# Nanobody mutations against a Hyphomonadaceae helix-turn-helix transcriptional regulator

Target, a helix-turn-helix transcriptional regulator from Hyphomonadaceae: MSKKNLPLCPVSRTAFIIGSRWTSEIIRELVDHGPRRFSDFEAALAGIAPNTLSNRLKMLEDHDVISRKIYDTHPPRSEYHLTDKGLKMRPIIDAMRLWGQQSS

Starting nanobody, numbered sequentially along the chain: QVQLQESGGGLVQPGGSLRLSCAASGDISGIYSFGWYRQAPGHQRELVAVKYEGGLTLYTESVKGRFTISRDNARKMVYLQMNSLKPEDTAVYYCNALDVSRYRSGVIFEDYWGQGTQVTVSS

Predicted structure:
């Protein structure tokens, strides 16, 4: 499968969005808690580097899974929200939760 | 504002069956999913079954083939049919409804919970 083409496999298309480390956990935070600031993700996702978190959030925003609302200009405060498209990922998060409930 | 009331729990022998009912009241027009969770003493509450708008259902592996979630929209009822019950199914079972609120920049989920109903499976 080429990086230049859309994946043909539906699983591969999904993994393109959620397959990187932390990405499903970012979505879980929004699913479970509603809108979150960057610092909320940092606290919840212990060990994530700030530039990794920033890159993951941008990728999710570019795919319309989340949206970013910027408040005030000093210093700018970003709040991240689940979109309608992102809402439809709830069953994927729940499936991961169900699988994880039985893992040792 | 959704209110949920469970019923149908009780004591049953291994291999037996129970049907849990969840009566929903209030405005259910925005409900995204109904689900059943359970909690045994000393354990965290776990998702058992969920039914989404559009019909997709998911079950935890330990209950697949034995439990069935269903919904009666006209009566505002959600059911969990539990067959071939095992001692490890012993728990308080909670009905859950997820509501969706949409606003300018996104969506938010809001959980509603029933009071729980005890299911005890013992020989």
């Amino acid at each position: 499968m080429s990086k230049k083409n859309l994946p043909l496999c539906p699983v591969s298309r999904t993994a393109f969005i959620i397959g990187s480390r932390w990405t499903s956990e970012i979505i879980r935070e929004l699913v479970d808690h509603g809108p979150r600031r960057f610092s909320d993700f940092e606290a919840a996702l212990a060990g994530i580097a700030p530039n990794t978190l920033s890159n993951r959030l941008k990728m999710l925003e570019d795919h319309d899974v989340i949206s970013r609302k910027i408040y005030d200009t000093h210093p700018p405060r970003s709040e991240y929200h689940l979109t309608d498209k992102g809402l439809k990922m709830r069953p994927i998060i729940d499936a991961m939760r169900l699988w994880g409930q039985q893992s040792s | 504002q959704v209110q949920l009331q469970e019923s149908g729990g009780g004591l049953v022998q291994p291999g037996g069956s129970l049907r849990l009912s969840c009566a929903a009241s209030g405005d259910i027009s925005g409900i995204y999913s109904f689900g059943w969770y359970r909690q045994a003493p000393g354990h965290q509450r776990e998702l058992v079954a969920v039914k989404y708008e559009g019909g997709l259902t998911l079950y935890t592996e330990s209950v697949k083939g034995r439990f069935t979630i269903s919904r009666d929209n006209a009566r505002k009822m959600v059911y969990l049919q539990m067959n071939s019950l095992k001692p490890e199914d012993t728990a308080v079972y909670y009905c859950n409804a997820l509501d969706v609120s949409r606003y300018r920049s996104g969506v938010i989920f809001e959980d509603y919970w029933g009071q729980g109903t005890q299911v005890t499976v013992s020989s």

All structures and effects on binding described here were computed, and none was measured.

## Round 1: L58A/F109Q

L58A/F109Q was predicted to be very harmful, and the starting design remained the parent. The binder's Leu58 in CDR2 had rested against target Asp94, Ala95 and Leu98, and its Phe109 in CDR3 against target Val31, Leu87 and Arg90. The variant could not be placed reliably. Removing hydrophobic surface from both patches was a plausible cause.

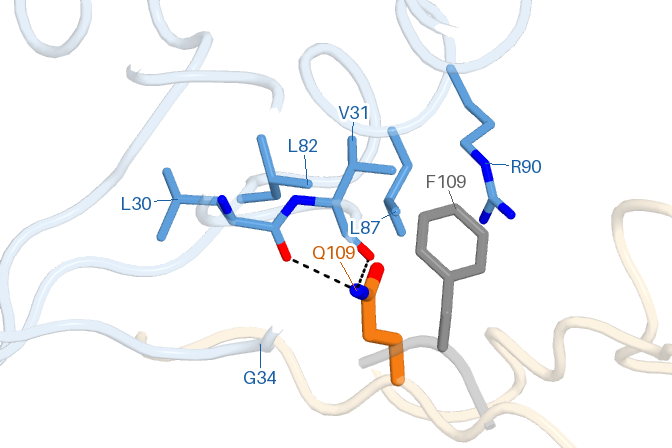
F109Q near target Val31, Leu87 and Arg90, with the old side chain gray, the new one orange and target residues blue. Here and below, any dashes link polar atoms that lie close in one sampled model; the description keeps to bonds found in a majority of the models.

## Round 2: R102N/V107G

With R102N/V107G, predicted affinity decreased, and the pair was dropped. In CDR3, Arg102 had formed a salt bridge with target Asp84, while Val107 had hydrogen-bonded backbone to backbone with target Leu82 and touched Leu82 and Leu87. No dependable binding geometry emerged. Asparagine lacks the charge, and glycine may have loosened the loop.

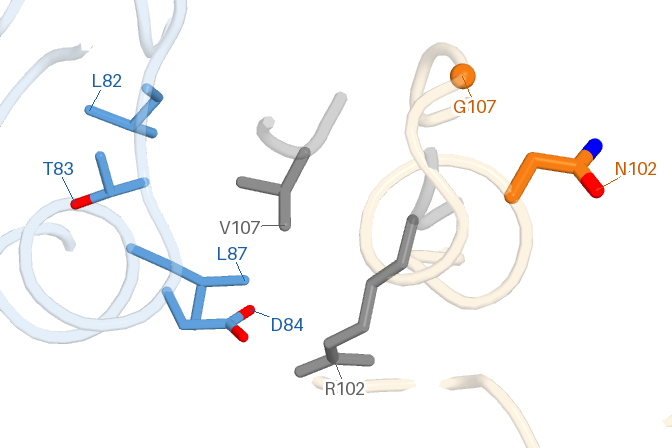
R102N/V107G overlaid on the parent's pose, beside target Leu82, Asp84 and Leu87.

## Round 3: L58F/G106K

The calculation strongly disfavored L58F/G106K, so the parent stood. Gly106 in CDR3 had only grazed target His81 and Leu82. Lysine there, or a phenyl ring between position 58 and the target helix carrying Asp94 and Leu98, may have caused crowding, but the variant's placement was too uncertain to tell.

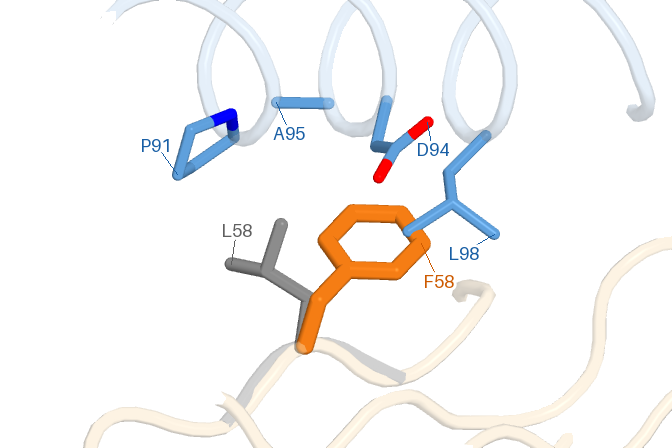
L58F superimposed on the parent's pose, near target Asp94, Ala95 and Leu98.

## Round 4: V107A

V107A alone was expected to hurt and was not kept. Alanine can make the same backbone hydrogen bond as valine but offers less surface to target Leu82 and Leu87. The model did not settle on a pose, suggesting that this parent relied on the valine side chain.

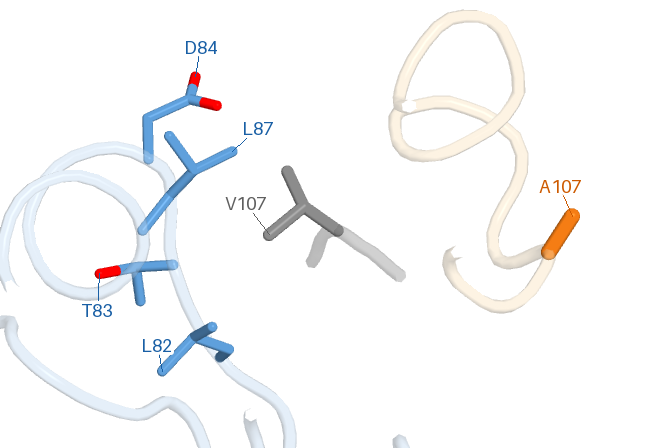
V107A laid over the parent's pose, with target Leu82 and Leu87.

## Round 5: V100L/F109V

Predicted binding was much weaker with V100L/F109V, which was discarded. Both CDR3 residues had leaned on target Leu87, with Phe109 also reaching Val31 and Arg90. The replacements stayed hydrophobic, yet the complex became uncertain, so shape probably mattered at one or both positions.

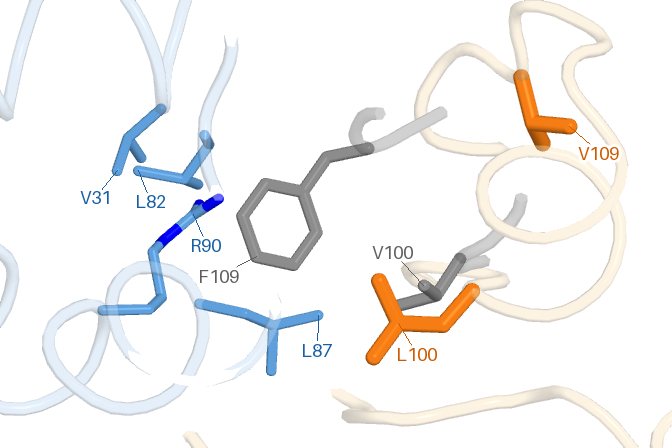
V100L/F109V overlaid on the parent's pose, near target Val31, Leu87 and Arg90.

## Round 6: R102N/V107L

R102N/V107L brought a large decrease in predicted affinity and was set aside. As in round 2, the charge that paired with target Asp84 was gone and no reliable pose resulted. The shared R102N was a natural suspect, although the longer leucine might also have fitted poorly against target Leu82 and Leu87.

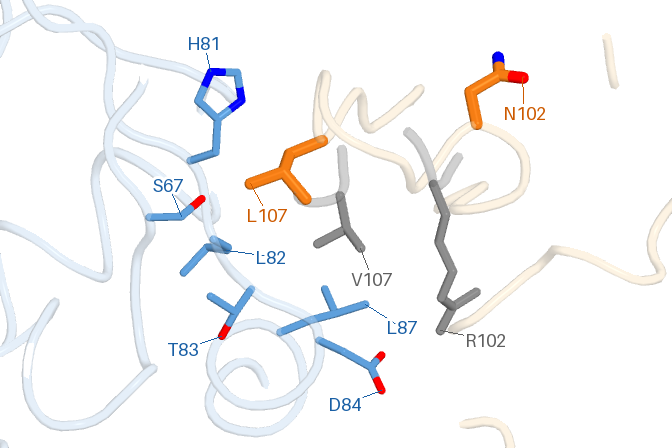
R102N/V107L beside target Leu82, Asp84 and Leu87.

## Round 7: Y32K/Y59L

Y32K/Y59L was predicted to be harmful, leaving the parent unchanged. Tyr32 in CDR1 had hydrogen-bonded to the backbone of target Leu87 and lain against Leu87 and Arg90. Lysine made no lasting contact, perhaps repelled by the nearby target Lys88 and Arg90. In CDR2, Leu59 only brushed target Leu98, as Tyr59 had. The binder's Tyr103 also lost its hydrogen bond to target His81.

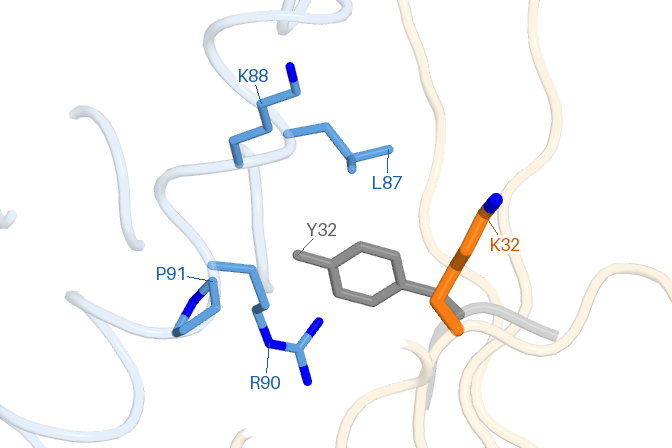
Y32K near target Leu87, Lys88 and Arg90.

## Round 8: Y32G/S105P

Y32G/S105P was expected to hurt greatly and went no further. Glycine removed the ring and hydroxyl that had met target Leu87. In CDR3, the backbone of Ser105 had hydrogen-bonded to target Ser67, and proline both restricts the backbone and lacks an amide hydrogen. Either change could explain why the binder found no clear placement.

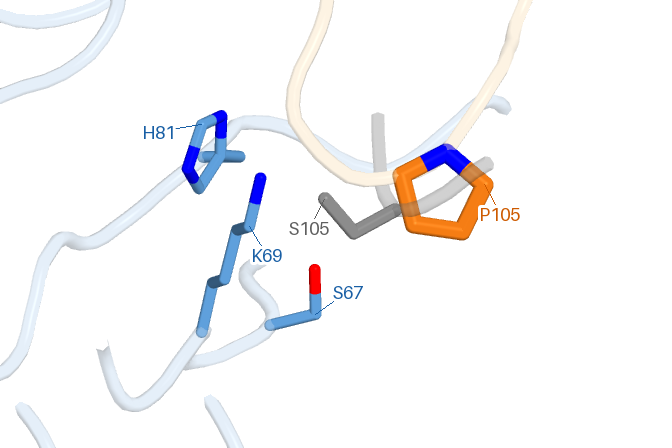
S105P beside target Ser67, Lys69 and His81.

## Round 9: S105Y

Predicted affinity increased with S105Y, and this variant became the parent. Tyrosine kept the backbone hydrogen bond to target Ser67 and added contacts with Lys69 and His81 on the target's strands. Its flat ring probably suited the lysine's aliphatic stem and the histidine ring, covering surface beyond serine's reach. The binder's Val107 also gained contact with target Thr83.

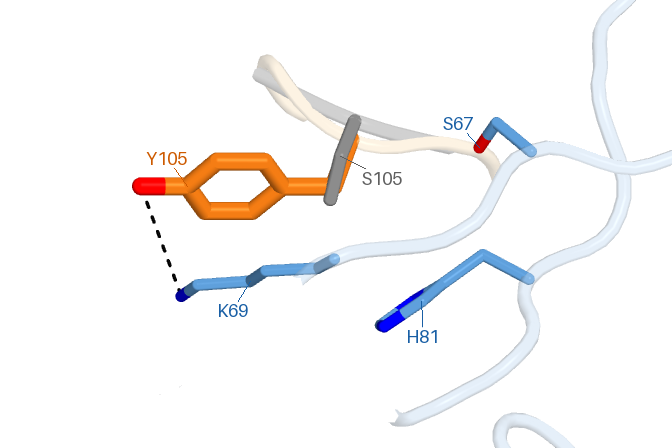
S105Y beside target Ser67, Lys69 and His81.

## Round 10: Y52S

Y52S made predicted binding far weaker and was rejected. Tyr52 in CDR2 had lain against target Pro91 while hydrogen-bonding to Asp94, and without it the pose was unresolved. Serine retains a hydroxyl, but presumably could neither reach the aspartate nor cover the proline. As a lone mutation, it tied the loss directly to this position.

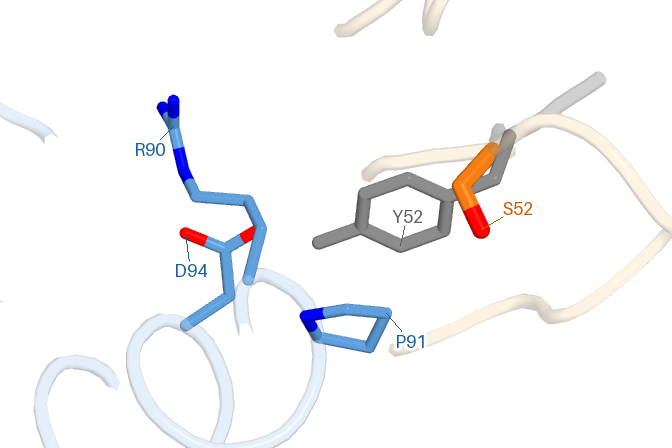
Y52S near target Arg90, Pro91 and Asp94.

## Round 11: E53D/I108R

E53D/I108R was favored by the calculation, and both mutations were carried forward. Position 53 in CDR2 stayed clear of the target with either acid. In CDR3, Ile108 had only skimmed target Gly34 and Pro35 in this parent, whereas arginine settled against both. Its longer chain may have followed this target loop better, though it was never tested alone.

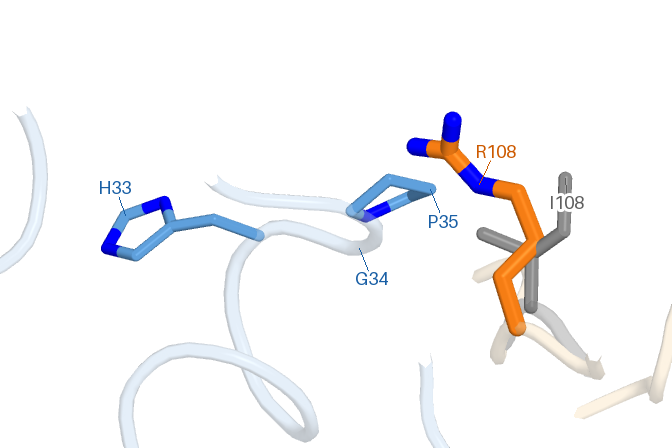
I108R beside target His33, Gly34 and Pro35.

## Round 12: V107F/F109L

For V107F/F109L, predicted affinity decreased sharply, and the parent was retained. Val107 had contacted target Leu82, Thr83 and Leu87, and Phe109 had shared both leucines while also meeting Val31 and Arg90. Moving the aromatic bulk from 109 to 107 left no trustworthy pose, possibly by crowding one site and underfilling the other.

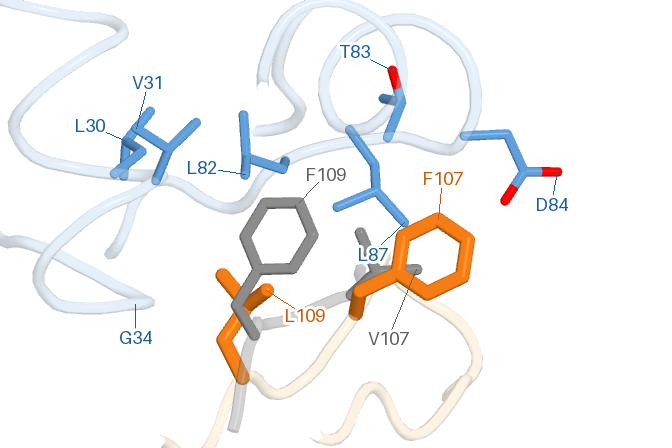
V107F/F109L near target Val31, Leu82, Thr83 and Leu87.

## Round 13: Y52V/Y103R

The Y52V/Y103R pair was predicted to be highly harmful and was not adopted. Valine could not replace the hydrogen bond from Tyr52 to target Asp94, and arginine removed the CDR3 tyrosine that had touched and hydrogen-bonded to target His81. The binder's position became uncertain. Given round 10, losing Tyr52 may have been enough, so the effect of Y103R remained unknown.

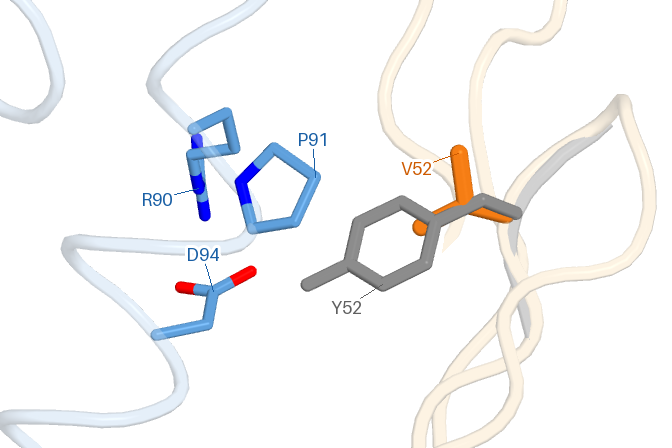
Y52V superimposed on the parent's pose, near target Pro91 and Asp94.

## Round 14: L98T/V107A

L98T/V107A was expected to help and became the new parent. In CDR3, the binder's Leu98 had pressed against target Arg90. Threonine only grazed it, and the binder's Asp111 gained a salt bridge to that arginine, perhaps because the smaller neighbor left room. Ala107 kept the backbone bond to target Leu82 and the contact with Leu87, but no longer packed against Leu82 or Thr83. The binder's Tyr32 also lost its packing against target Leu87.

V107A alone had been disfavored in round 4, so its effect apparently depended on L98T or the other mutations acquired since.

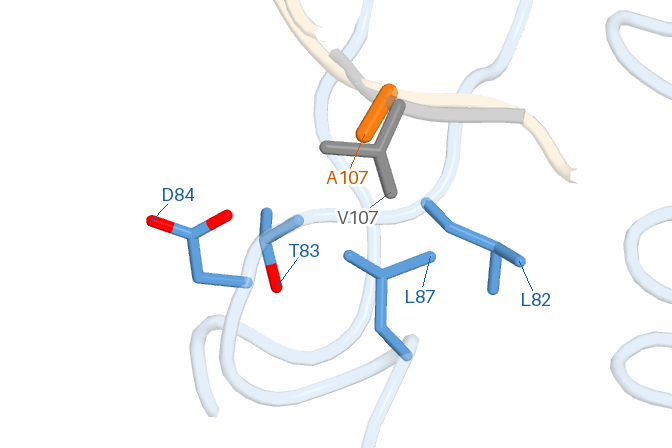
V107A beside target Leu82, Thr83 and Leu87.

## Round 15: Y32V/V50D

Predicted binding became much weaker with Y32V/V50D, and neither mutation was kept. Valine lost the tyrosine's hydrogen bond to the target Leu87 backbone and scarcely reached Arg90. In CDR2, Val50 had lightly touched target Asp94; aspartate formed a salt bridge with target Arg90 but sat close to the like charge of Asp94.

The binder's Ser33 and Thr98 gained contacts with Arg90. However, framework residues Leu47 and Thr60 lost their hydrogen bonds to target Gln101, and Leu47 left Asp94. These losses and the repulsion apparently outweighed the new salt bridge.

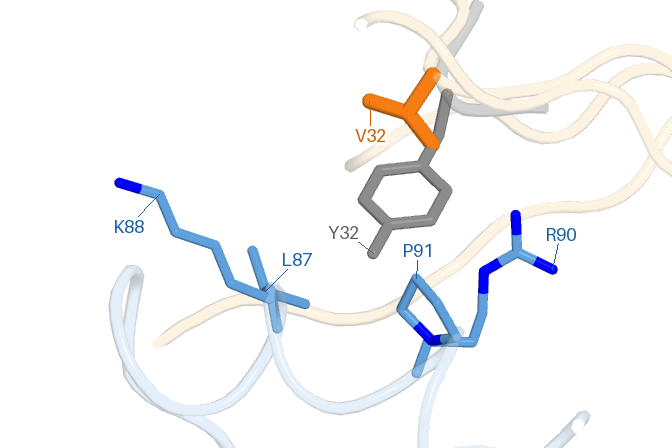
Y32V near target Leu87, Arg90 and Pro91.

## Round 16: S101Y/D111W

S101Y/D111W was predicted to be helpful, and both CDR3 mutations entered the parent. Position 101 had no persistent target contact before or after. Trp111 gave up the salt bridge to target Arg90, but hydrogen-bonded to the backbone of target Val31 and lay against Val31, Asp32 and Arg90. An indole offers a broad face and a hydrogen-bond donor together, making it the likelier contributor, though it was not isolated.

Elsewhere, the binder's Ser33 gained a hydrogen bond to target Arg90, Tyr52 reached the same arginine, and Leu47 met target Arg97. Leu58 lost contact with target Ala95, and Arg108 with target Gly34.

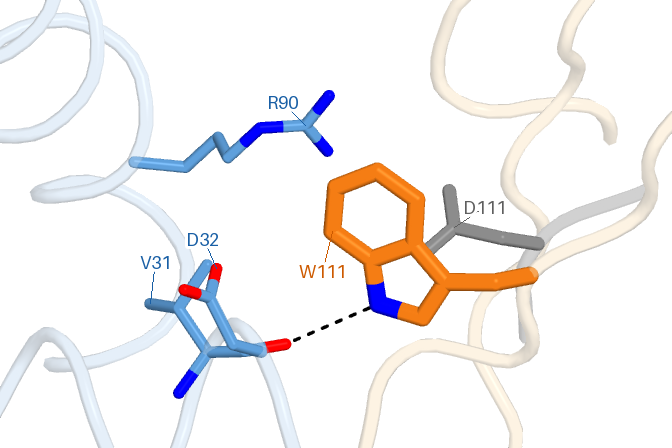
D111W beside target Val31, Asp32 and Arg90.

## Round 17: R102T/F109K

R102T/F109K was strongly disfavored by the calculation, so the parent stayed. Threonine could not form the salt bridge to target Asp84. Lysine put a positive charge where Phe109 had sat among target Val31, Leu82 and Leu87, next to the positive Arg90. Both changes looked costly, but with no credible pose their shares could not be judged.

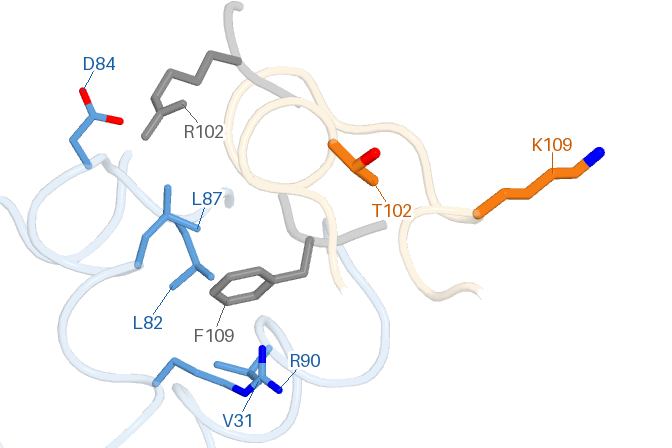
R102T/F109K overlaid on the parent's pose, near target Val31, Asp84, Leu87 and Arg90.

## Round 18: T98W/F109I

With T98W/F109I, predicted affinity fell steeply, and the pair was dropped. The binder's Thr98 had hydrogen-bonded to target Arg90 in this parent. Trp98 instead bonded to the target Val31 backbone and contacted Val31, Leu87 and Arg90, while Ile109 left the phenylalanine's site and touched only target Gly34.

Trp111 lost its packing against Val31 and Arg90 but gained a bond to the target Asp32 backbone, and Leu58 gained contact with target Asp94. The new tryptophan seemed to compete for surface that Phe109 and Trp111 had already covered well.

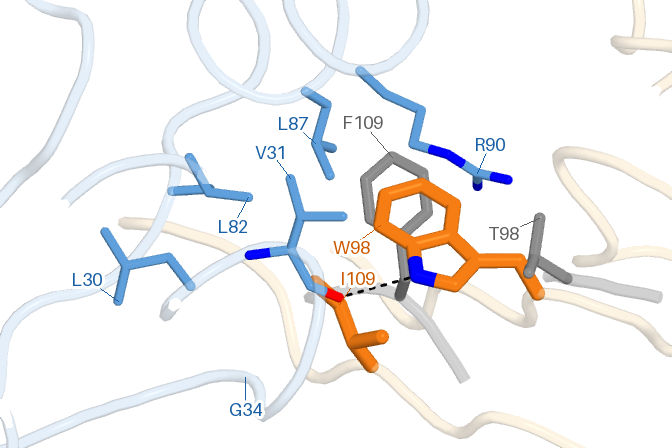
T98W/F109I near target Val31, Gly34, Leu87 and Arg90.

## The final design

The round 16 variant was the best overall, carrying E53D/L98T/S101Y/S105Y/V107A/I108R/D111W. Its predicted binding was far stronger than the starting design's, and its interface was modelled with confidence.

Final sequence: QVQLQESGGGLVQPGGSLRLSCAASGDISGIYSFGWYRQAPGHQRELVAVKYDGGLTLYTESVKGRFTISRDNARKMVYLQMNSLKPEDTAVYYCNATDVYRYRYGARFEWYWGQGTQVTVSS

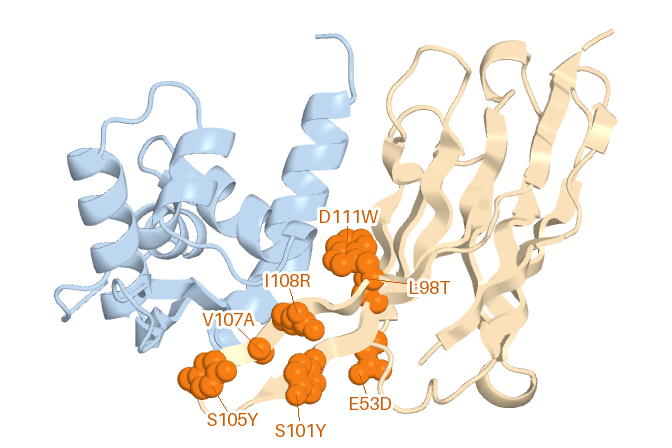
The final complex, with the target pale blue, the binder pale orange and side chains that differ from the start shown as orange spheres.

## What the predictions favor against this target

The predictions favor aromatic side chains around the target's Val31, Leu82, Leu87, Arg90 and Pro91. The binder's Phe109 covered the hydrophobic center, Tyr32 bonded to the Leu87 backbone, and Tyr52 spanned Pro91 and Asp94. Every variant replacing one of these was disfavored, although only Tyr52 was tested alone. Trp111 extended this coverage, while the small polar Ser33 and Thr98 hydrogen-bonded to target Arg90.

Along the target's strands, the calculation favors tyrosine at binder position 105, the only gain traced to a single mutation, with backbone bonds from 105 and 107 to target Ser67 and Leu82. Position 107 took valine or, in the later context, alanine. The favored designs also kept Arg102 opposite target Asp84, Tyr103 on His81, Val100 on Leu87, Leu47 and Leu58 on target Leu98, and framework hydrogen bonds to Gln101. Arg108 suited the target loop at Pro35.

On evidence mostly from paired mutations, the changes to avoid are bulk at binder positions 98 and 107, proline at 105, loss of the charge at 102, lysine at 32 or 109, and an acid at 50 beside target Asp94.